# Reading the interface between a nanobody and a bacterial YCII-related protein

Our starting design is a 118-residue nanobody, modelled against the helices and loops of its target, a bacterial YCII-related domain-containing protein. Every structure and binding effect here is computed, and none has been measured.

Target: MSKKYVMWGSYCDQVLEKRTPHRQDHLDNLQALKNNGQLITIGPTQNLQKVFAVYVADTEAEARSLIEADPYWQHQIWTEYEIYEWVQVF

Starting nanobody: QVQLVESGGGLVQAGGSLRLSCAASGFTVSGYLMAWFRRAPGKEREFVAAIIGSDDNTFYTDSVKGRFTISRDHAKNTVSLQMNSLRPEDTAVYYCATELYGQLKMYWGQGTRVTVSA

Modelled complex:
Amino acid sequence: MSKKYVMWGSYCDQVLEKRTPHRQDHLDNLQALKNNGQLITIGPTQNLQKVFAVYVADTEAEARSLIEADPYWQHQIWTEYEIYEWVQVF
Amino acid sequence: QVQLVESGGGLVQAGGSLRLSCAASGFTVSGYLMAWFRRAPGKEREFVAAIIGSDDNTFYTDSVKGRFTISRDHAKNTVSLQMNSLRPEDTAVYYCATELYGQLKMYWGQGTRVTVSA
């Protein structure tokens, strides 16, 4: 039975400049995850400091693998994150 | 039917000013990140300025801080870039851009040309 995992992550400084060469690859990755049912939602806080996302995976290790395969993790646009198994109420 | 249409470009002497405008249709500018990018001849498109959120938080690339001001007019559904103290290095085609929530796609205008002569 698949589970849901909340990601609470941090963006690098000057994110709008630094993400520019990686933005399309990131969006493509998000689309693939969405199409595979592996990503429920994602978005930044208004101040662009934090990202909130909900991934679908069988284990925490799998959820971490999905996060860390993202171009933003690989290119240090996301610099750190916390992960929590999540029980969706509504 | 998201559309972004830039205007206000032209030829200006160094030290001068221009105001660019971006008219949006098919969505409201209030709810989304709105940005300006530019492409100088022979170069890649680069970030210039952005405005986001209900508080109109603004962000600028370092080379334009203190000279450029991004703003939006919620009633007219427009975003503007006031460019002061222009330098020849600011010569570029300027593009308005946005990302709509729930859509994993950047939307771009066609651009407006700015030429700053020495």

Numbering runs sequentially along each chain, without an antibody scheme. In the nanobody's framework, F37 rests on target T20, F47 on L16 and E17, and T61 on E17, while D62 hydrogen-bonds to Q14. From CDR2, F59 covers target L16 and L48. From CDR3, E99 forms salt bridges with target R19 and R23, and L104 lies against target L27, L30 and Q31.

Each variant is made from the best design so far, the parent, and compared with it.

## 1. E99→R

Which binds more strongly, the E99→R variant or its parent? The parent, by a wide predicted margin. The glutamate pairs with target R19 and R23, whereas the variant cannot be placed reliably. An arginine here probably turns attraction into repulsion.

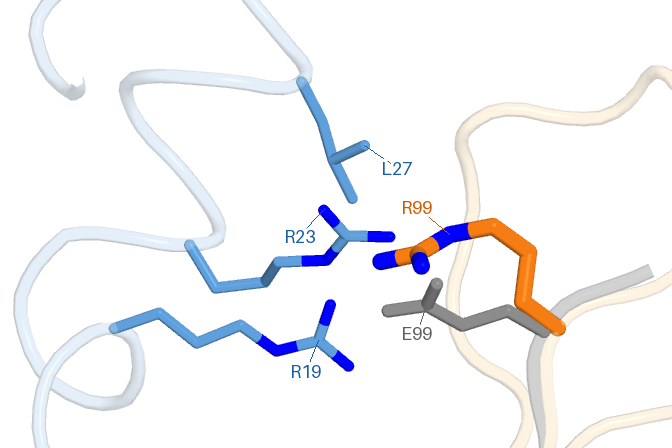
E99→R laid onto the parent's pose, with the old side chain gray, the new one orange, and target R19, R23 and L27 blue. In every panel, a dashed line is a polar contact in that particular model; some don't hold up in repeat predictions, and the text doesn't count them.

## 2. G53→R/L104→H/M106→E

Is binding preserved, improved or reduced after G53→R/L104→H/M106→E? Sharply reduced, the prediction says. In the parent, G53 grazes target Q46, M106 grazes R23 and L27, and L104 sits on the helix around L30. The variant has no dependable pose. A polar histidine may suit that leucine-rich surface poorly, but no mutation can be singled out.

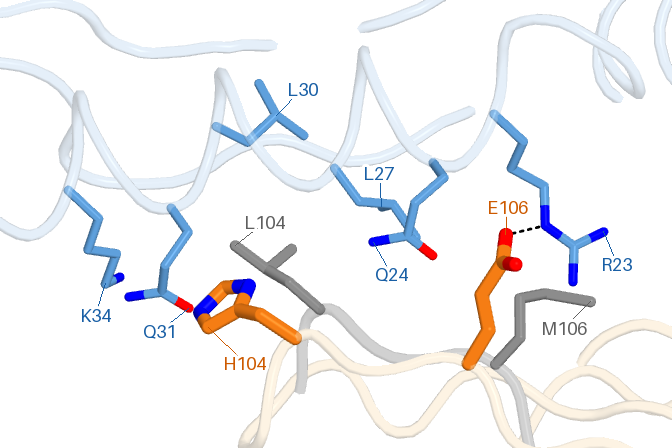
L104→H/M106→E with target R23, Q24, L27, L30, Q31 and K34.

## 3. L104→F

What is the net effect of L104→F on binding? Essentially none is predicted. The ring keeps the leucine's contacts with target L27, L30 and Q31 and also reaches K34, while binder T61 gains a hydrogen bond to E17. This patch seems to accept a larger hydrophobic group without rewarding it, and the parent stays.

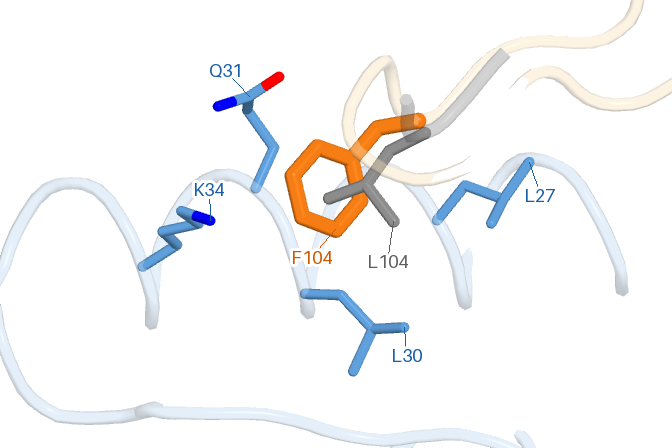
L104→F with target L27, L30, Q31 and K34.

## 4. L33→W

Does L33→W improve recognition of the target? Yes, predicted recognition improves greatly. This CDR1 leucine only brushes target L16 and R19, but tryptophan settles against L16 and L48, its broad ring plausibly burying more hydrophobic surface.

The nanobody shifts as well. Its I52 gains target L16 and N47, its F59 moves from L16 and L48 to Q14, and its L104 leaves L30. This variant becomes the parent.

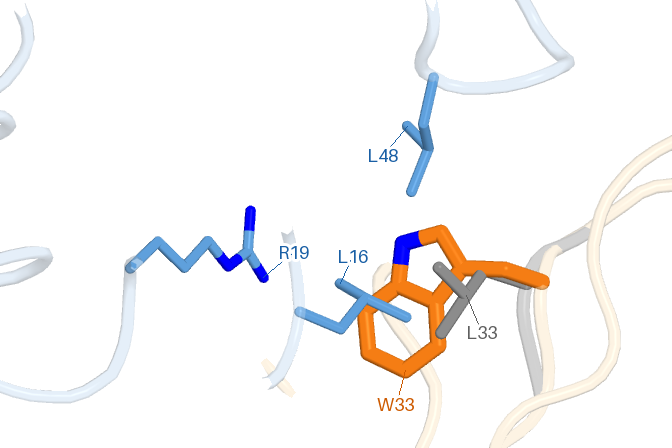
L33→W with target L16, R19 and L48, the old binder laid onto the new pose.

## 5. I52→L

How does I52→L rank against the new parent? Far below it in predicted binding. The CDR2 isoleucine touches target L16, N47 and L48; leucine keeps only L48, and binder Y101 loses target P44. Since the two side chains are isomers, the position of the branch probably matters.

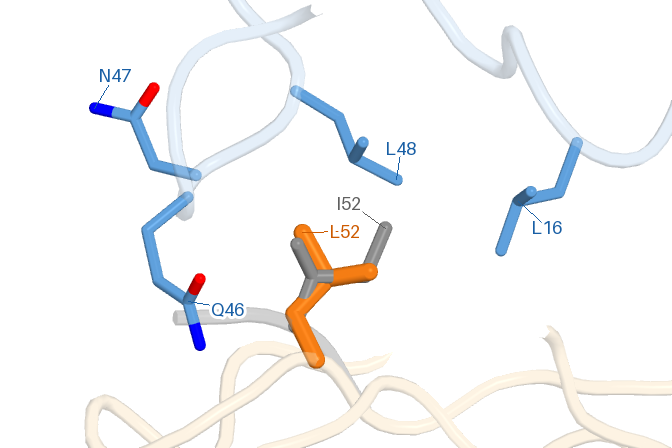
I52→L with target L16, Q46, N47 and L48.

## 6. I52→Y

Does binding hold, rise or fall with I52→Y? It is predicted to fall steeply. Where isoleucine fits against target L16, N47 and L48, tyrosine yields no convincing arrangement. The ring may be hard to accommodate in this parent.

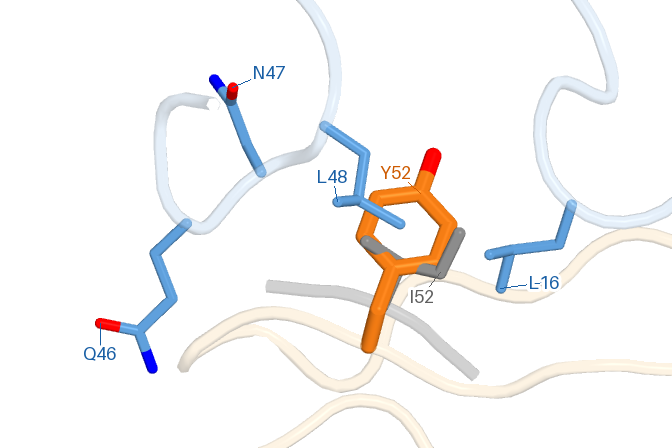
I52→Y with target L16, Q46, N47 and L48.

## 7. G31→F/W33→Y/G53→D

What do we get overall from G31→F/W33→Y/G53→D? A large loss in computed binding. Binder position 31 loses its backbone hydrogen bond to target Q46, although D53 forms a bond to that residue. Binder Y33 merely skims L16 and R19, and the pose shifts, with I52 leaving target L16 and N47 and F59 returning to L16 and L48. This resembles the starting arrangement and casts suspicion on the loss of tryptophan, without isolating it.

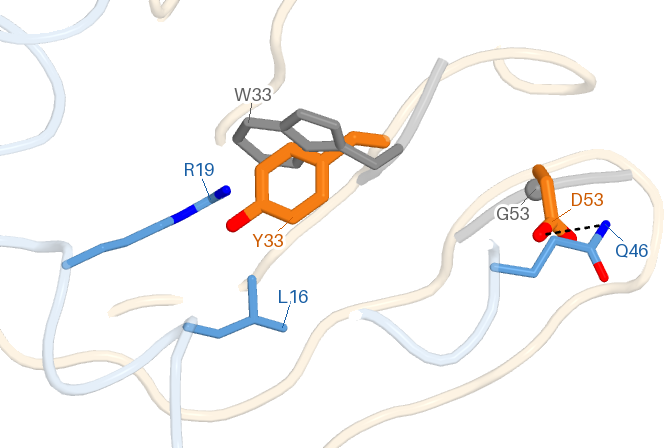
W33→Y/G53→D with target L16, R19 and Q46, the old binder laid onto the new pose.

## 8. F59→L

Is the target recognized better after F59→L? No, modelled recognition worsens. Both side chains lean on target Q14, so the contacts do not explain the difference.

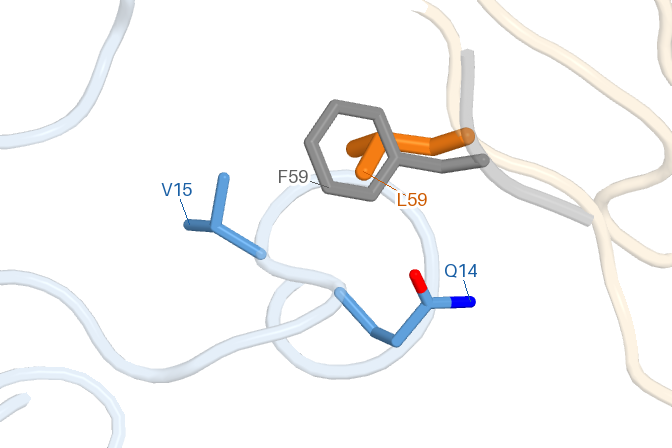
F59→L with target Q14 and V15.

## 9. Y32→I/W33→I/L104→I

Which holds the target more tightly, Y32→I/W33→I/L104→I or the parent? The parent is expected to, by far. Its Y32 lightly touches target Q46, its W33 covers L16 and L48, and its L104 backbone hydrogen-bonds to R23. The variant finds no trustworthy placement. Removing the tryptophan is a plausible cause, though the other mutations may contribute.

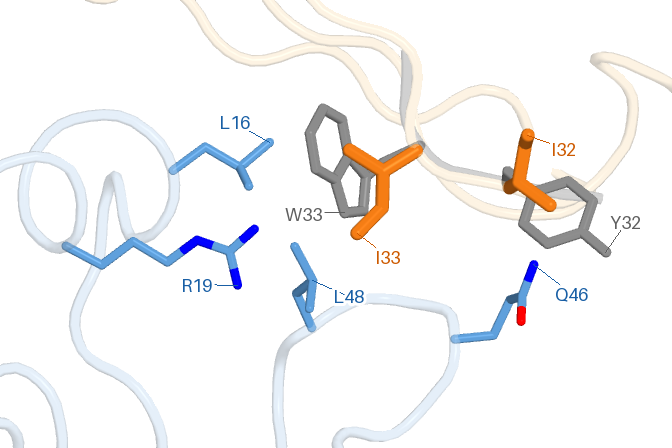
Y32→I/W33→I with target L16, R19, Q46 and L48.

## 10. M106→D

Does M106→D preserve, improve or reduce binding? It improves predicted binding. Methionine simply lies against target R23, whereas aspartate forms a salt bridge with it, a charge match that likely explains the gain. Binder F37 also regains target T20, and L104 regains L30 and Q31, although E99 loses its bridge to R19. We carry D106 forward.

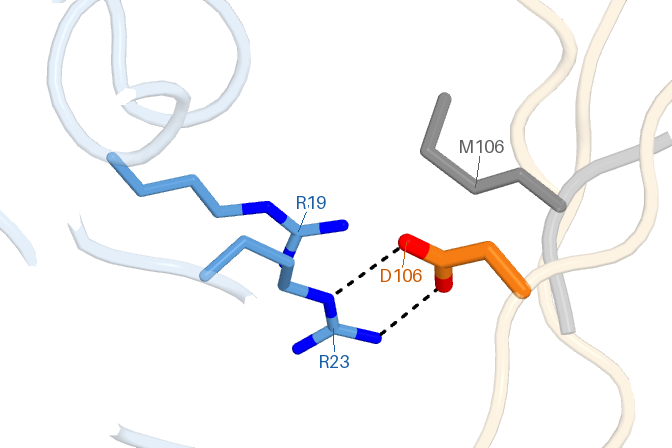
M106→D with target R19 and R23.

## 11. W33→L/Q103→E/D106→E

Where does W33→L/Q103→E/D106→E leave binding on balance? At a heavy predicted loss. Binder E106 still pairs with target R23, and position 103 makes no lasting contact either way. But L33 scarcely reaches target L16, binder I52 leaves L16 and N47, and F59 slides back onto L16 and L48. Again the hydrophobic packing changes in a variant lacking tryptophan, though the blame may be shared.

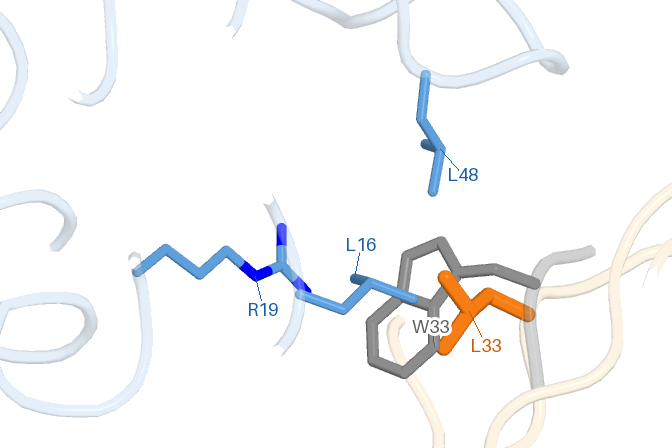
W33→L with target L16, R19 and L48.

## 12. Y32→R/I52→V/S54→T

Does Y32→R/I52→V/S54→T confer better recognition? Yes, computed recognition improves. Binder T54 makes a backbone hydrogen bond to target Q46, which serine hardly touches. Binder V52 keeps N47 and L48 but gives up L16, F59 loosens from Q14, and position 32 has no stable contact before or after. A better fit of CDR2 against the target loop may be responsible, but the mutations cannot be separated. All three pass into the new parent.

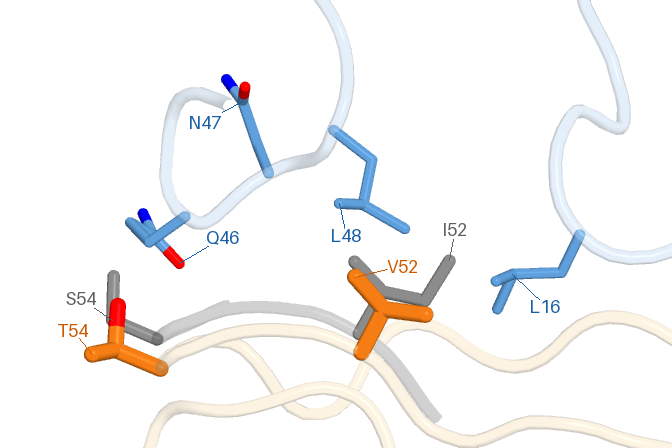
I52→V/S54→T with target L16, Q46, N47 and L48.

## 13. G53→S

Between G53→S and the parent, which binds more strongly? The prediction favors the parent. Glycine only grazes target Q46, while serine hydrogen-bonds to its backbone and side chain. Yet binder T54 loses its own backbone bond to Q46. That exchange, or the loss of glycine's flexibility, may outweigh the new bonds.

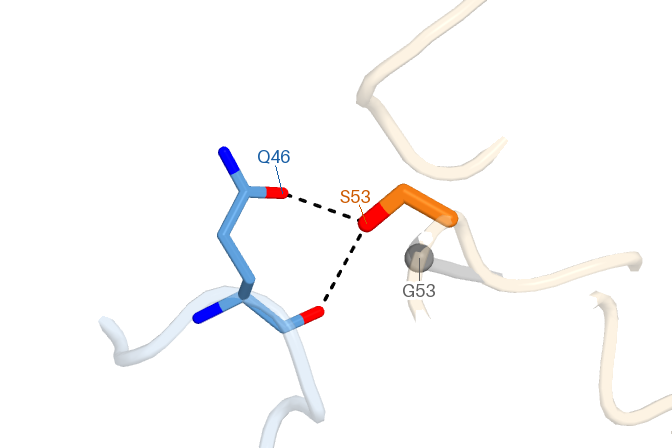
G53→S with target Q46.

## 14. F59→H

Is binding kept, strengthened or weakened by F59→H? Weakened, as modelled. Phenylalanine now has only a glancing contact with target Q14, and histidine has no persistent one. So small a change leaves the result largely unexplained.

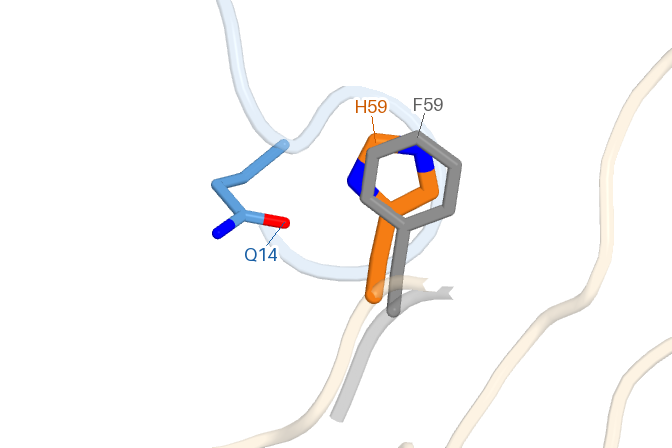
F59→H with target Q14.

## 15. V52→Y

What is the net result of V52→Y? A loss in predicted binding. Tyrosine keeps valine's contacts with target N47 and L48 and adds L16. Other contacts appear too, but binder W33 loses L48 and T54 loses its bond to Q46. The ring finds room in this parent, apparently at its neighbors' expense.

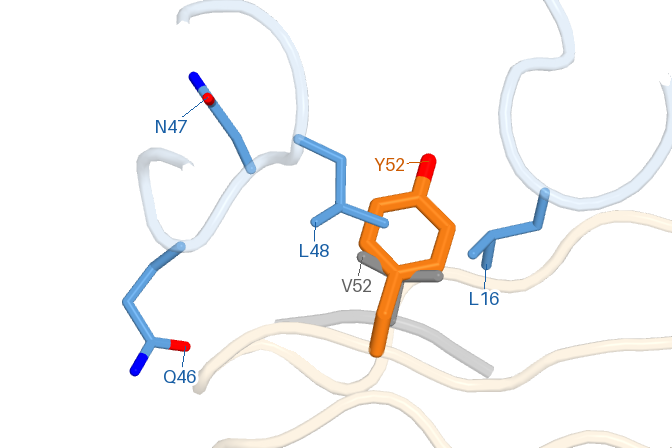
V52→Y with target L16, Q46, N47 and L48.

## 16. D106→E

Does D106→E improve recognition? No, predicted recognition becomes much worse. Aspartate pairs with target R23; glutamate pairs with both R19 and R23, and binder E99 regains R19. Meanwhile, binder F37 loses target T20, T54 its bond to Q46, and L104 its contact with L30. The longer side chain may gain its salt bridges by unsettling the rest of the interface.

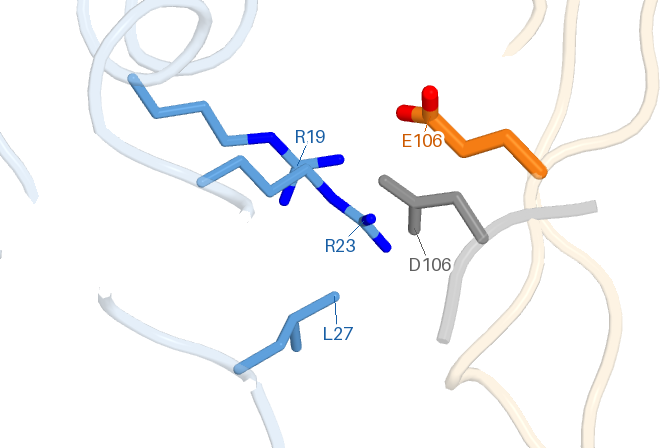
D106→E with target R19, R23 and L27.

## 17. D106→P

How does D106→P compare with the parent? It is expected to bind far more weakly. The carboxylate that pairs with target R23 is gone, and no reliable pose emerges. Proline may also distort the CDR3 backbone.

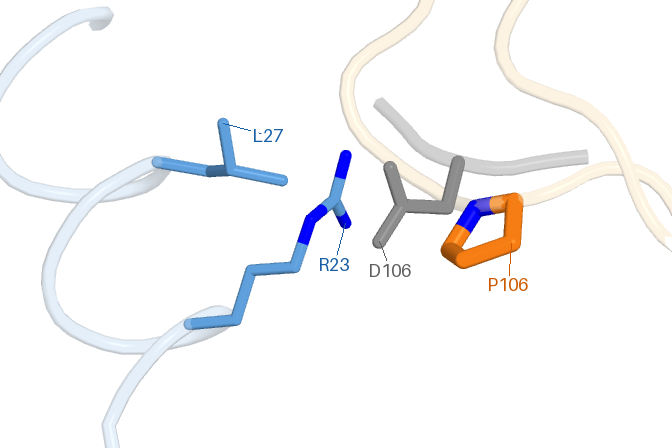
D106→P with target R23 and L27.

## 18. V52→N/F59→L/D106→W

Is binding preserved, improved or reduced by V52→N/F59→L/D106→W? Greatly reduced in the prediction, with no credible placement. The mutations replace the valine against target N47 and L48, the phenylalanine near Q14 and the aspartate paired with R23. Lost hydrophobic packing and lost charge could both contribute.

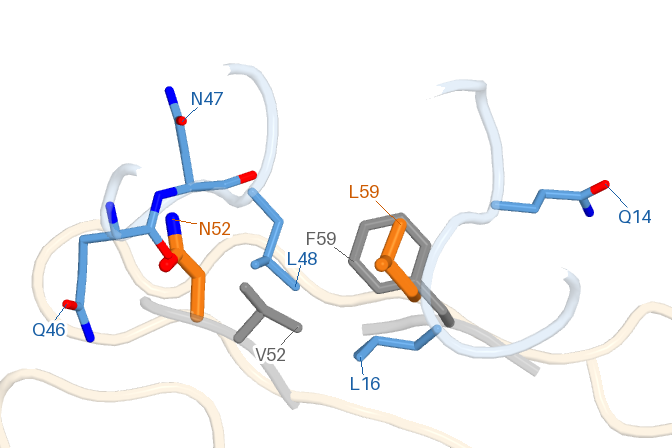
V52→N/F59→L with target Q14, L16, Q46, N47 and L48.

## The resulting design

The best design is variant 12, which differs from the start by Y32→R/L33→W/I52→V/S54→T/M106→D. It is predicted to bind far better than the starting nanobody, and its interface is modelled with confidence.

Final nanobody: QVQLVESGGGLVQAGGSLRLSCAASGFTVSGRWMAWFRRAPGKEREFVAAIVGTDDNTFYTDSVKGRFTISRDHAKNTVSLQMNSLRPEDTAVYYCATELYGQLKDYWGQGTRVTVSA

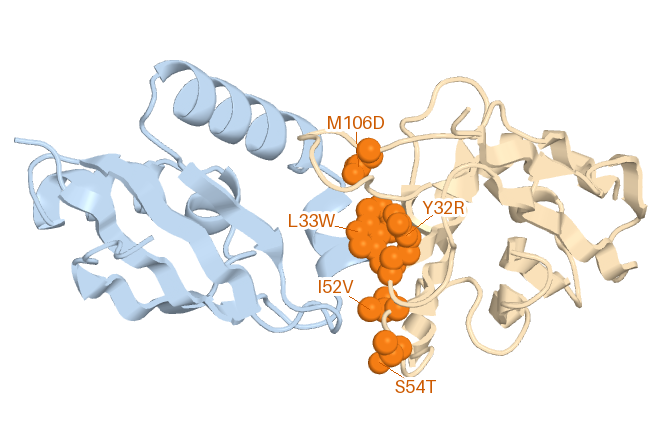
The final complex, with the target pale blue, the binder pale orange, and side chains that differ from the start as orange spheres.

## What does this target want from a binder?

Against target L16 and L48, the predictions favor tryptophan at binder position 33. Beside it, they favor a beta-branched side chain at 52, valine or isoleucine, over leucine or tyrosine. At target Q46, the preferred design keeps G53 and makes a backbone hydrogen bond through T54, whose separate contribution is unknown.

At target R23, they favor negative charge with the appropriate reach: glutamate at binder position 99 and aspartate at 106. Leucine and phenylalanine serve about equally at binder position 104, near target L30 and Q31, at least in the starting design. Framework F37, F47 and T61 complete the interface along target L16, E17 and T20, though none is varied here.

The predictions argue against arginine at binder position 99, glutamate or proline at 106, a smaller residue at 33, and leucine or histidine in place of F59. They also discourage adding a local contact at the cost of those around it.